Recognizing a bacterial S4 domain with a helical minibinder

The target is a bacterial RNA-binding S4 domain-containing protein, and the site poses a problem of mixed chemistry. A basic residue, an acidic loop, exposed backbone and nonpolar side chains lie close together, so a binder must cover the greasy parts while accommodating the polar ones. All structures and binding outcomes here are predicted by computation; none has been measured.

Target sequence: MRQVIVESQEITLEALLKWSGITPTGGQAKRLIQSGMVEVNSIIETRRGRKLVPGDIVHIINTDETIQVVRR

Starting binder, 89 residues: MSAEEAARRRRRRGFLRFALPLLDIVARTRDPAAVRAAREIIDLAARSDDKEEIKRRFRALARKFGLEGDVDAFSAELSEWMRVKRETQ

Predicted starting complex, target first:
């Protein structure tokens, strides 16, 4: 499981995927999210602007890619 | 990083390299049904090694949604994913 450290209290789901290097472009992050391939806390999330907070767990369906959002 | 961890990363990247172009292709239709059909193909490709069945399902999708020009590119990406999956098991 990978951890992504946020300096602020929140980051959007799209920004998380882009910053983490999972998708190289924002368009690909949008595609992945809006197609229903991303879960936040085990629930499919299709809103790319979903705000994430420390403790949220993001999973890419059909992969072992799981990201925990953490605070420094 | 262990060899096992490196193989898992390669498999993840290989899968997304396969899945993301397919999602881009069907997004051009602006039809949610095409996206759902692509998702089913992606899900099947994750759990199945039956390349011919997966190709058959994409050809059917392509006929339904006017994407016949993308069949060869899909087949090439599917073959690469099957290779990566095999090599990273």
């Amino acid at each position: 499981m990978r951890q992504v450290i946020v300096e602020s209290q929140e980051i959007t789901l799209e920004a998380l995927l882009k910053w983490s290097g999972i998708t190289p472009t924002g368009g690909q992050a949008k595609r992945l999210i809006q197609s229903g391939m991303v879960e936040v806390n085990s629930i499919i999330e299709t809103r790319r602007g979903r705000k994430l907070v420390p403790g949220d767990i993001v999973h890419i369906i059909n992969t072992d890619e799981t990201i925990q959002v953490v605070r420094r | 990083m262990s060899a096992e961890e490196a193989a898992r990363r390669r498999r993840r990247r290989g899968f997304l390299r396969f899945a993301l172009p397919l999602l881009d292709i069907v997004a051009r239709t602006r039809d949610p049904a095409a996206v759902r059909a692509a998702r089913e193909i992606i899900d099947l490709a994750a759990r199945s090694d039956d390349k011919e069945e997966i190709k058959r399902r994409f050809r059917a999708l392509a006929r339904k949604f006017g994407l016949e020009g993308d069949v060869d590119a899909f087949s090439a990406e599917l073959s690469e994913w099957m290779r990566v999956k095999r090599e990273t098991q």

The binder's first helix runs from the target's helical Q28, R31, L32 and S35 to the loop bearing N62, T63, D64 and E65. Its second helix meets target S35, G36, M37 and N62. Each mutant is compared with the parent sequence, meaning the best design up to that point.

1. Swapping I to V at position 42, in the binder's second helix, lowers predicted affinity. Both side chains rest against target M37, but valine is a carbon shorter and probably covers the methionine less fully. I42 stays.

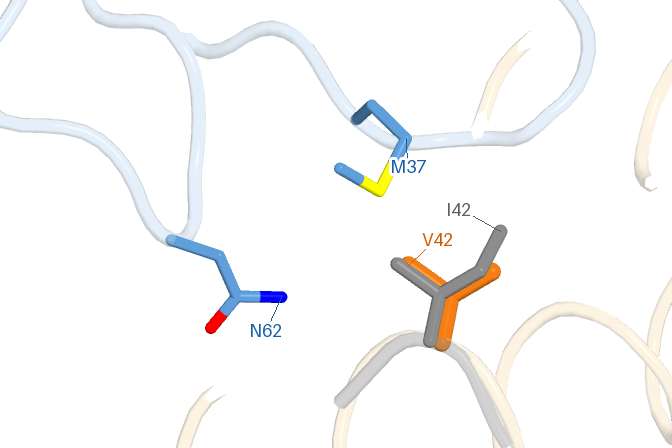
I to V at position 42 near target M37 and N62, with the old side chain gray, the new one orange and target residues blue. Each close-up shows one of several predicted models, with close polar atoms joined by dashes; the description keeps to bonds found in a majority of the models.

2. With F to A at position 15, in the first helix, predicted affinity is much lower. The phenyl ring lies against target M37, N62 and T63, whereas the alanine mutant has no reliable modelled placement. A methyl group presumably cannot fill that space, and F15 is retained.

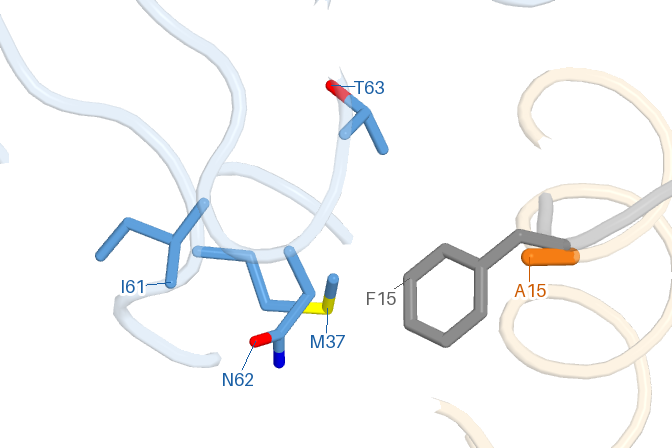
F to A at position 15, with target M37, I61, N62 and T63.

3. Swapping D to N at position 24 gives much lower predicted affinity. This first-helix aspartate forms a salt bridge with target R31; with asparagine, no convincing complex emerges. The side chains are similar in size, which points to the lost charge as the cause. The parent sequence stands.

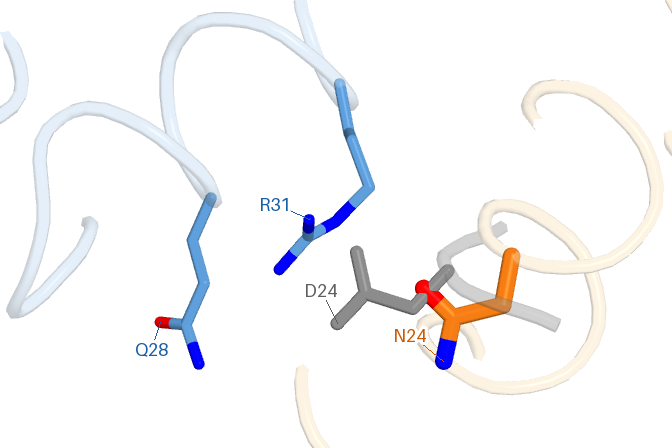
D to N at position 24, beside target Q28 and R31.

4. Two swaps, F to Y at position 15 and E to R at position 80, make predicted affinity higher. Tyrosine preserves the ring's contacts with target M37, N62 and T63 and adds a hydrogen bond to N62, although binder V35 loses touch with target S35. Position 80, in the fourth helix, has no persistent target contact either way. The hydrogen bond is a plausible explanation, but neither swap is tested alone. Both enter the parent sequence.

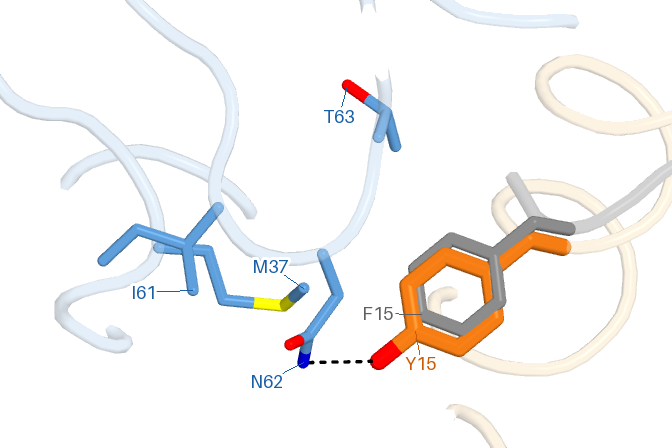
F to Y at position 15, with target M37, I61, N62 and T63.

5. For L to K at position 23, predicted affinity is far lower. The first-helix leucine lies against target R31 and S35, and the lysine mutant cannot be placed with confidence. A positive charge beside an arginine is a likely source of trouble. The swap is dropped.

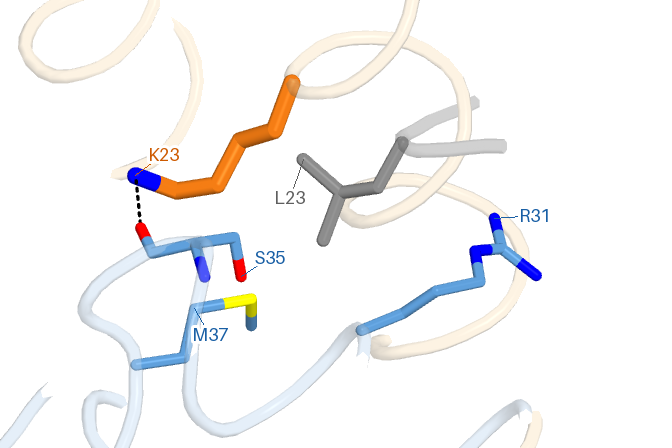
L to K at position 23, near target R31, S35 and M37.

6. Swapping L to V at position 23 leaves predicted affinity lower. Valine still touches target R31 and S35, while binder R13 loses a hydrogen bond to the backbone of target G21. Being shorter and less suited to a helix, valine may fit less snugly. Leucine remains.

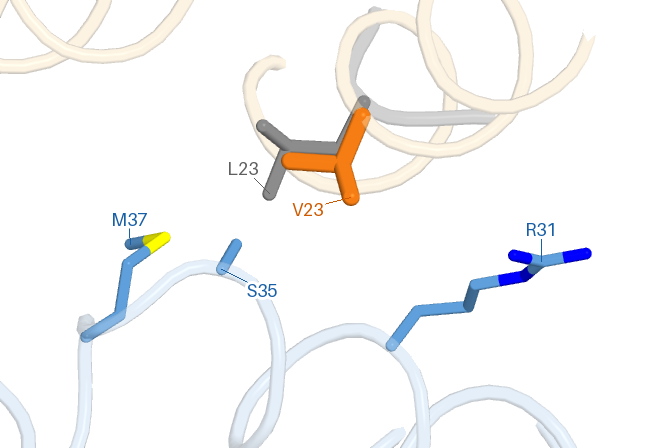
L to V at position 23, near target R31, S35 and M37.

7. Predicted affinity is higher with D to E at position 24. Glutamate keeps the salt bridge to target R31, and its extra methylene appears to let it lie along the arginine too. Binder R12 no longer sits near the like-charged target R2, which may also help. The R13 bond to target G21 disappears here as well, so it seems dispensable. E24 joins the parent sequence.

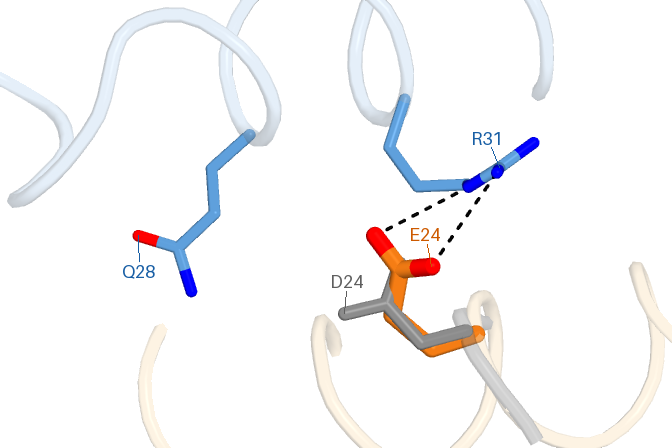
D to E at position 24, beside target Q28 and R31.

8. Swapping K to E at position 51 leaves predicted affinity essentially unchanged. Neither side chain makes lasting contact with the target from this spot in the third helix, which may be why a charge reversal is tolerated. K51 is kept.

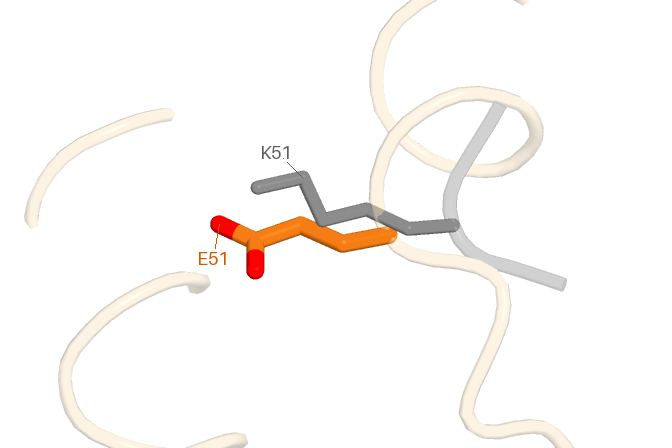
K to E at position 51, with no target residue close enough to draw.

9. Combining E to D at position 24 with A to M at position 27 makes predicted affinity much lower. The aspartate touches target R31 but forms no salt bridge. Farther along the first helix, alanine grazes R31, whereas methionine brushes target Q34 and S35, and binder L23 loses its contact with R31. Giving up glutamate probably costs something, and the bulkier methionine may disturb its neighbors, but their shares are unresolved. Neither is adopted.

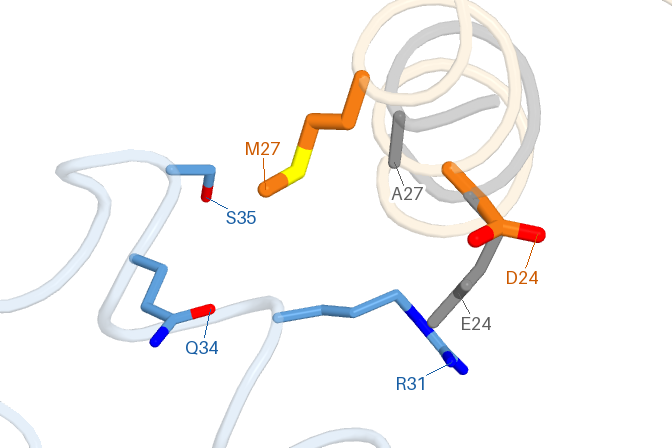
E to D at position 24 and A to M at position 27, with target R31, Q34 and S35.

10. Swapping P to F at position 21 yields higher predicted affinity. Neither residue holds a steady target contact, so the effect is probably indirect. Proline lacks the backbone NH that a helix uses for hydrogen bonding, and replacing it may let the first helix settle differently. In keeping with this, binder L16 gains contact with target T63 and binder A19 with target M37, while binder L20 leaves target R31. F21 is carried forward.

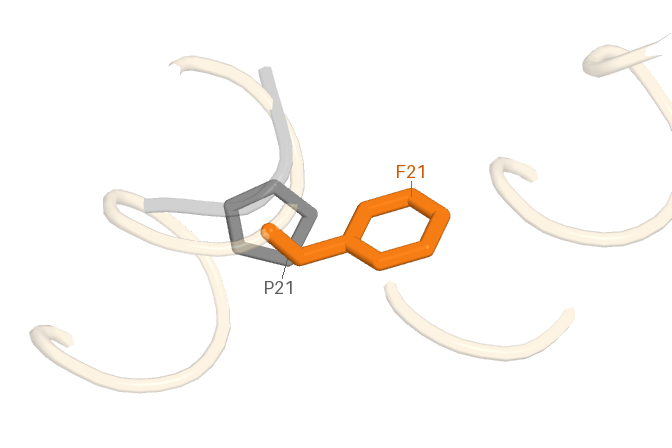
P to F at position 21, with no target residue close enough to draw.

11. With M to L at position 82, predicted affinity is about the same. One nonpolar side chain replaces another in the fourth helix, and neither engages the target consistently. The parent sequence keeps M82.

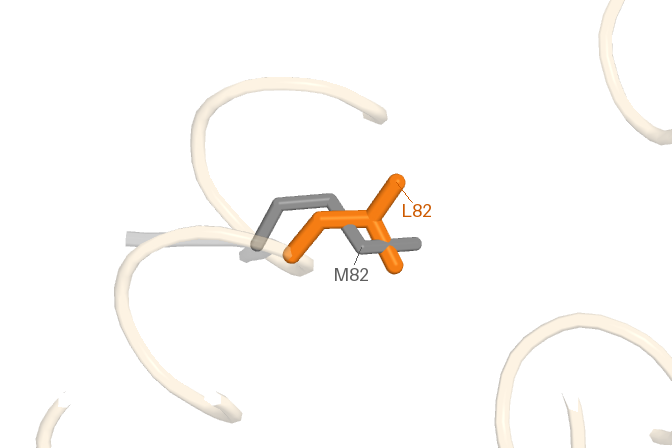
M to L at position 82, with no target residue close enough to draw.

12. Swapping Y to R at position 15 and L to M at position 16 gives far lower predicted affinity. The parent's Y15 covers target M37, N62 and T63 and hydrogen-bonds to N62, while its L16 touches target L32 and T63. The mutant has no dependable bound arrangement. Trading a ring for a flexible, charged chain looks the harsher change, though methionine may contribute. Both are discarded.

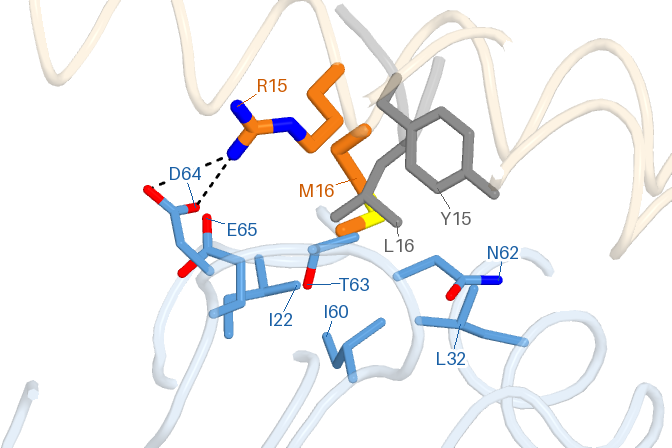
Y to R at position 15 and L to M at position 16, with target I22, L32, I60, N62, T63, D64 and E65.

13. Predicted affinity holds roughly level after R to N at position 12. This first-helix arginine touches target T63 and E65 and forms salt bridges with D64 and E65. Asparagine lies against the same loop, hydrogen-bonding to E65 and the D64 backbone, and binder R8 loses its own bridge to D64. Neutral hydrogen bonds can apparently stand in for ion pairs here. With no clear gain, R12 stays.

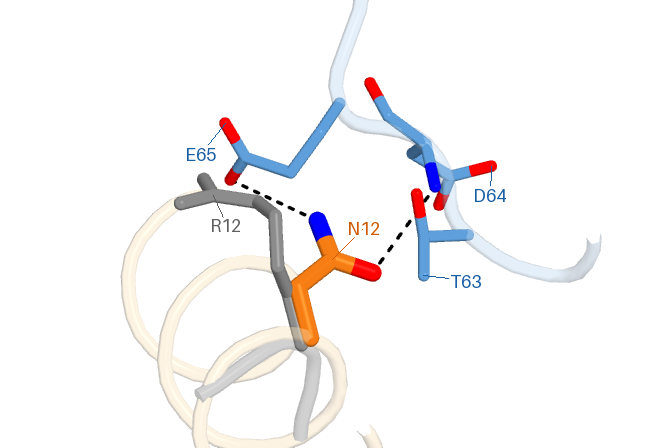
R to N at position 12, beside target T63, D64 and E65.

14. Swapping Y to S at position 15 makes predicted affinity much lower. Serine hydrogen-bonds to the backbone of target N62 but gives up the ring's packing on M37, N62 and T63. Binder R12 shifts its packing from target T63 to D64, binder A19 leaves target M37, and the bridge from binder R8 to D64 breaks. As with alanine, missing bulk is the likely cause, and a hydroxyl does not make up for it. Y15 remains.

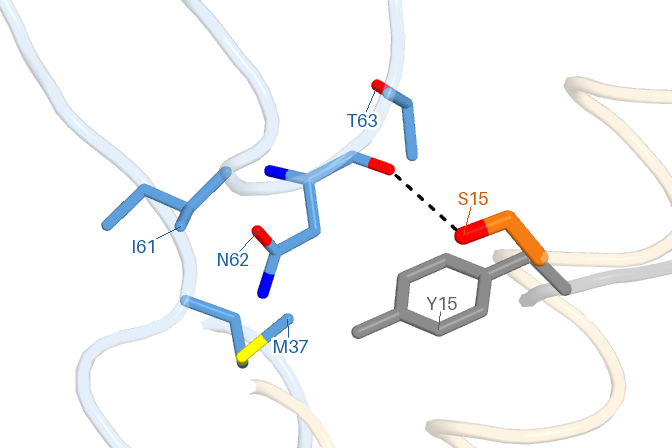
Y to S at position 15, with target M37, I61, N62 and T63.

15. With R to Y at position 8 and A to N at position 46, predicted affinity is far lower. Early in the first helix, simple contact with target D64 replaces a salt bridge. In the second helix, asparagine touches target N62 just as alanine does. Mutant 13 loses the same bridge at little cost, so these contacts do not readily explain the drop, and either swap could be responsible. Neither is kept.

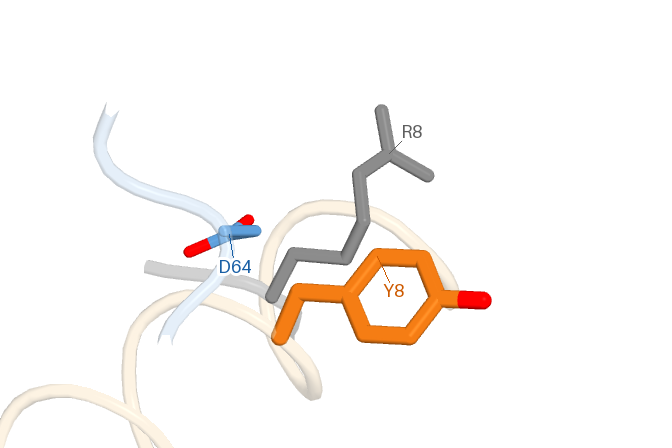
R to Y at position 8, beside target D64.

16. Swapping L to K at position 16 and R to K at position 39 results in much lower predicted affinity. The parent's L16 contacts target L32 and T63. From the second helix, its R39 lies against target S35 and M37 and hydrogen-bonds to the backbone of S35 and G36. No trustworthy complex is found for the mutant. Lysine may bring charge to a nonpolar contact at 16, or fail to match arginine's broad hydrogen-bonding group at 39, or both. The parent sequence is unaltered.

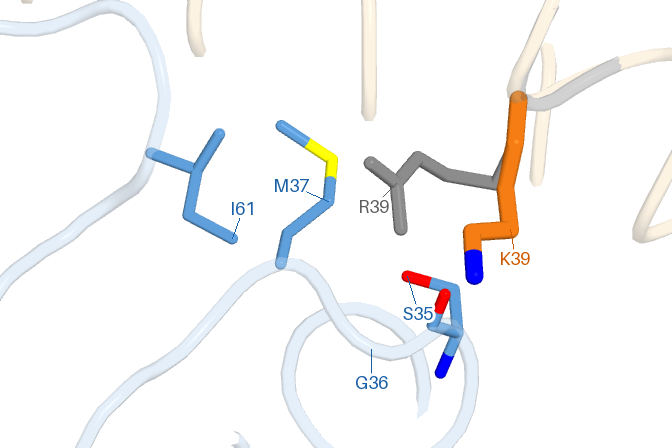
R to K at position 39, with the mutant overlaid on the earlier design's pose, near target S35, G36, M37 and I61.

17. Predicted affinity is much lower for R to Y at position 12 together with Y to L at position 15. Y12 touches target T63 and E65 but cannot form salt bridges. L15 contacts only target N62, without a hydrogen bond. Binder L20 and D43 gain packing on target R31 and N62 respectively, but binder R8, L16 and A19 lose their holds on D64, T63 and M37. The missing ring at 15 would fit earlier results, though the swaps are not separated. Both are left out.

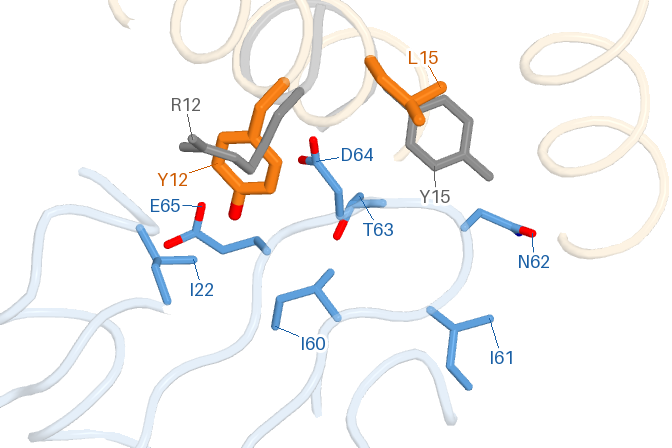
R to Y at position 12 and Y to L at position 15, with target I22, I60, I61, N62, T63, D64 and E65.

The best design is mutant 10, whose predicted affinity is far higher than that of the starting binder. It carries F to Y at position 15, P to F at position 21, D to E at position 24 and E to R at position 80.

Final sequence: MSAEEAARRRRRRGYLRFALFLLEIVARTRDPAAVRAAREIIDLAARSDDKEEIKRRFRALARKFGLEGDVDAFSAELSRWMRVKRETQ

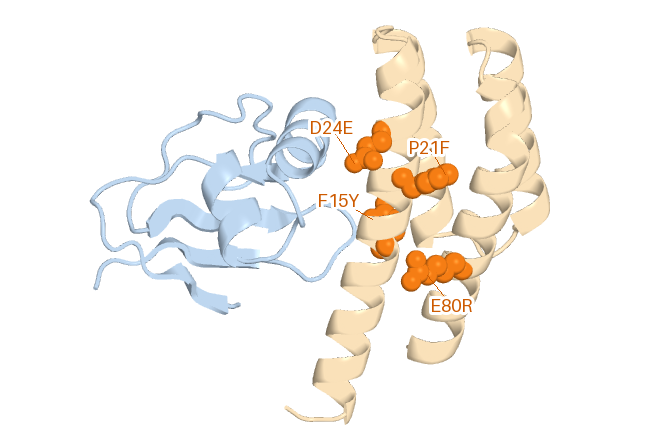
The whole final complex, with the target pale blue, the binder pale orange and side chains that differ from the start as orange spheres.

The predictions favor an aromatic ring at binder position 15 over target M37, N62 and T63, with tyrosine also offering a hydrogen bond. They favor leucine at 23, isoleucine at 42, and phenylalanine over proline at 21. Position 24 does best with glutamate beside target R31, although the final model shows packing there without a clear salt bridge. Position 12 can meet the acidic loop with arginine or asparagine. L16, R39, R8, A27 and A46 also line the interface, but their individual importance is unresolved because they change only in paired swaps. The predictions argue against small side chains at 15, lysine at 23, neutral asparagine at 24, and shortening to valine at 23 or 42.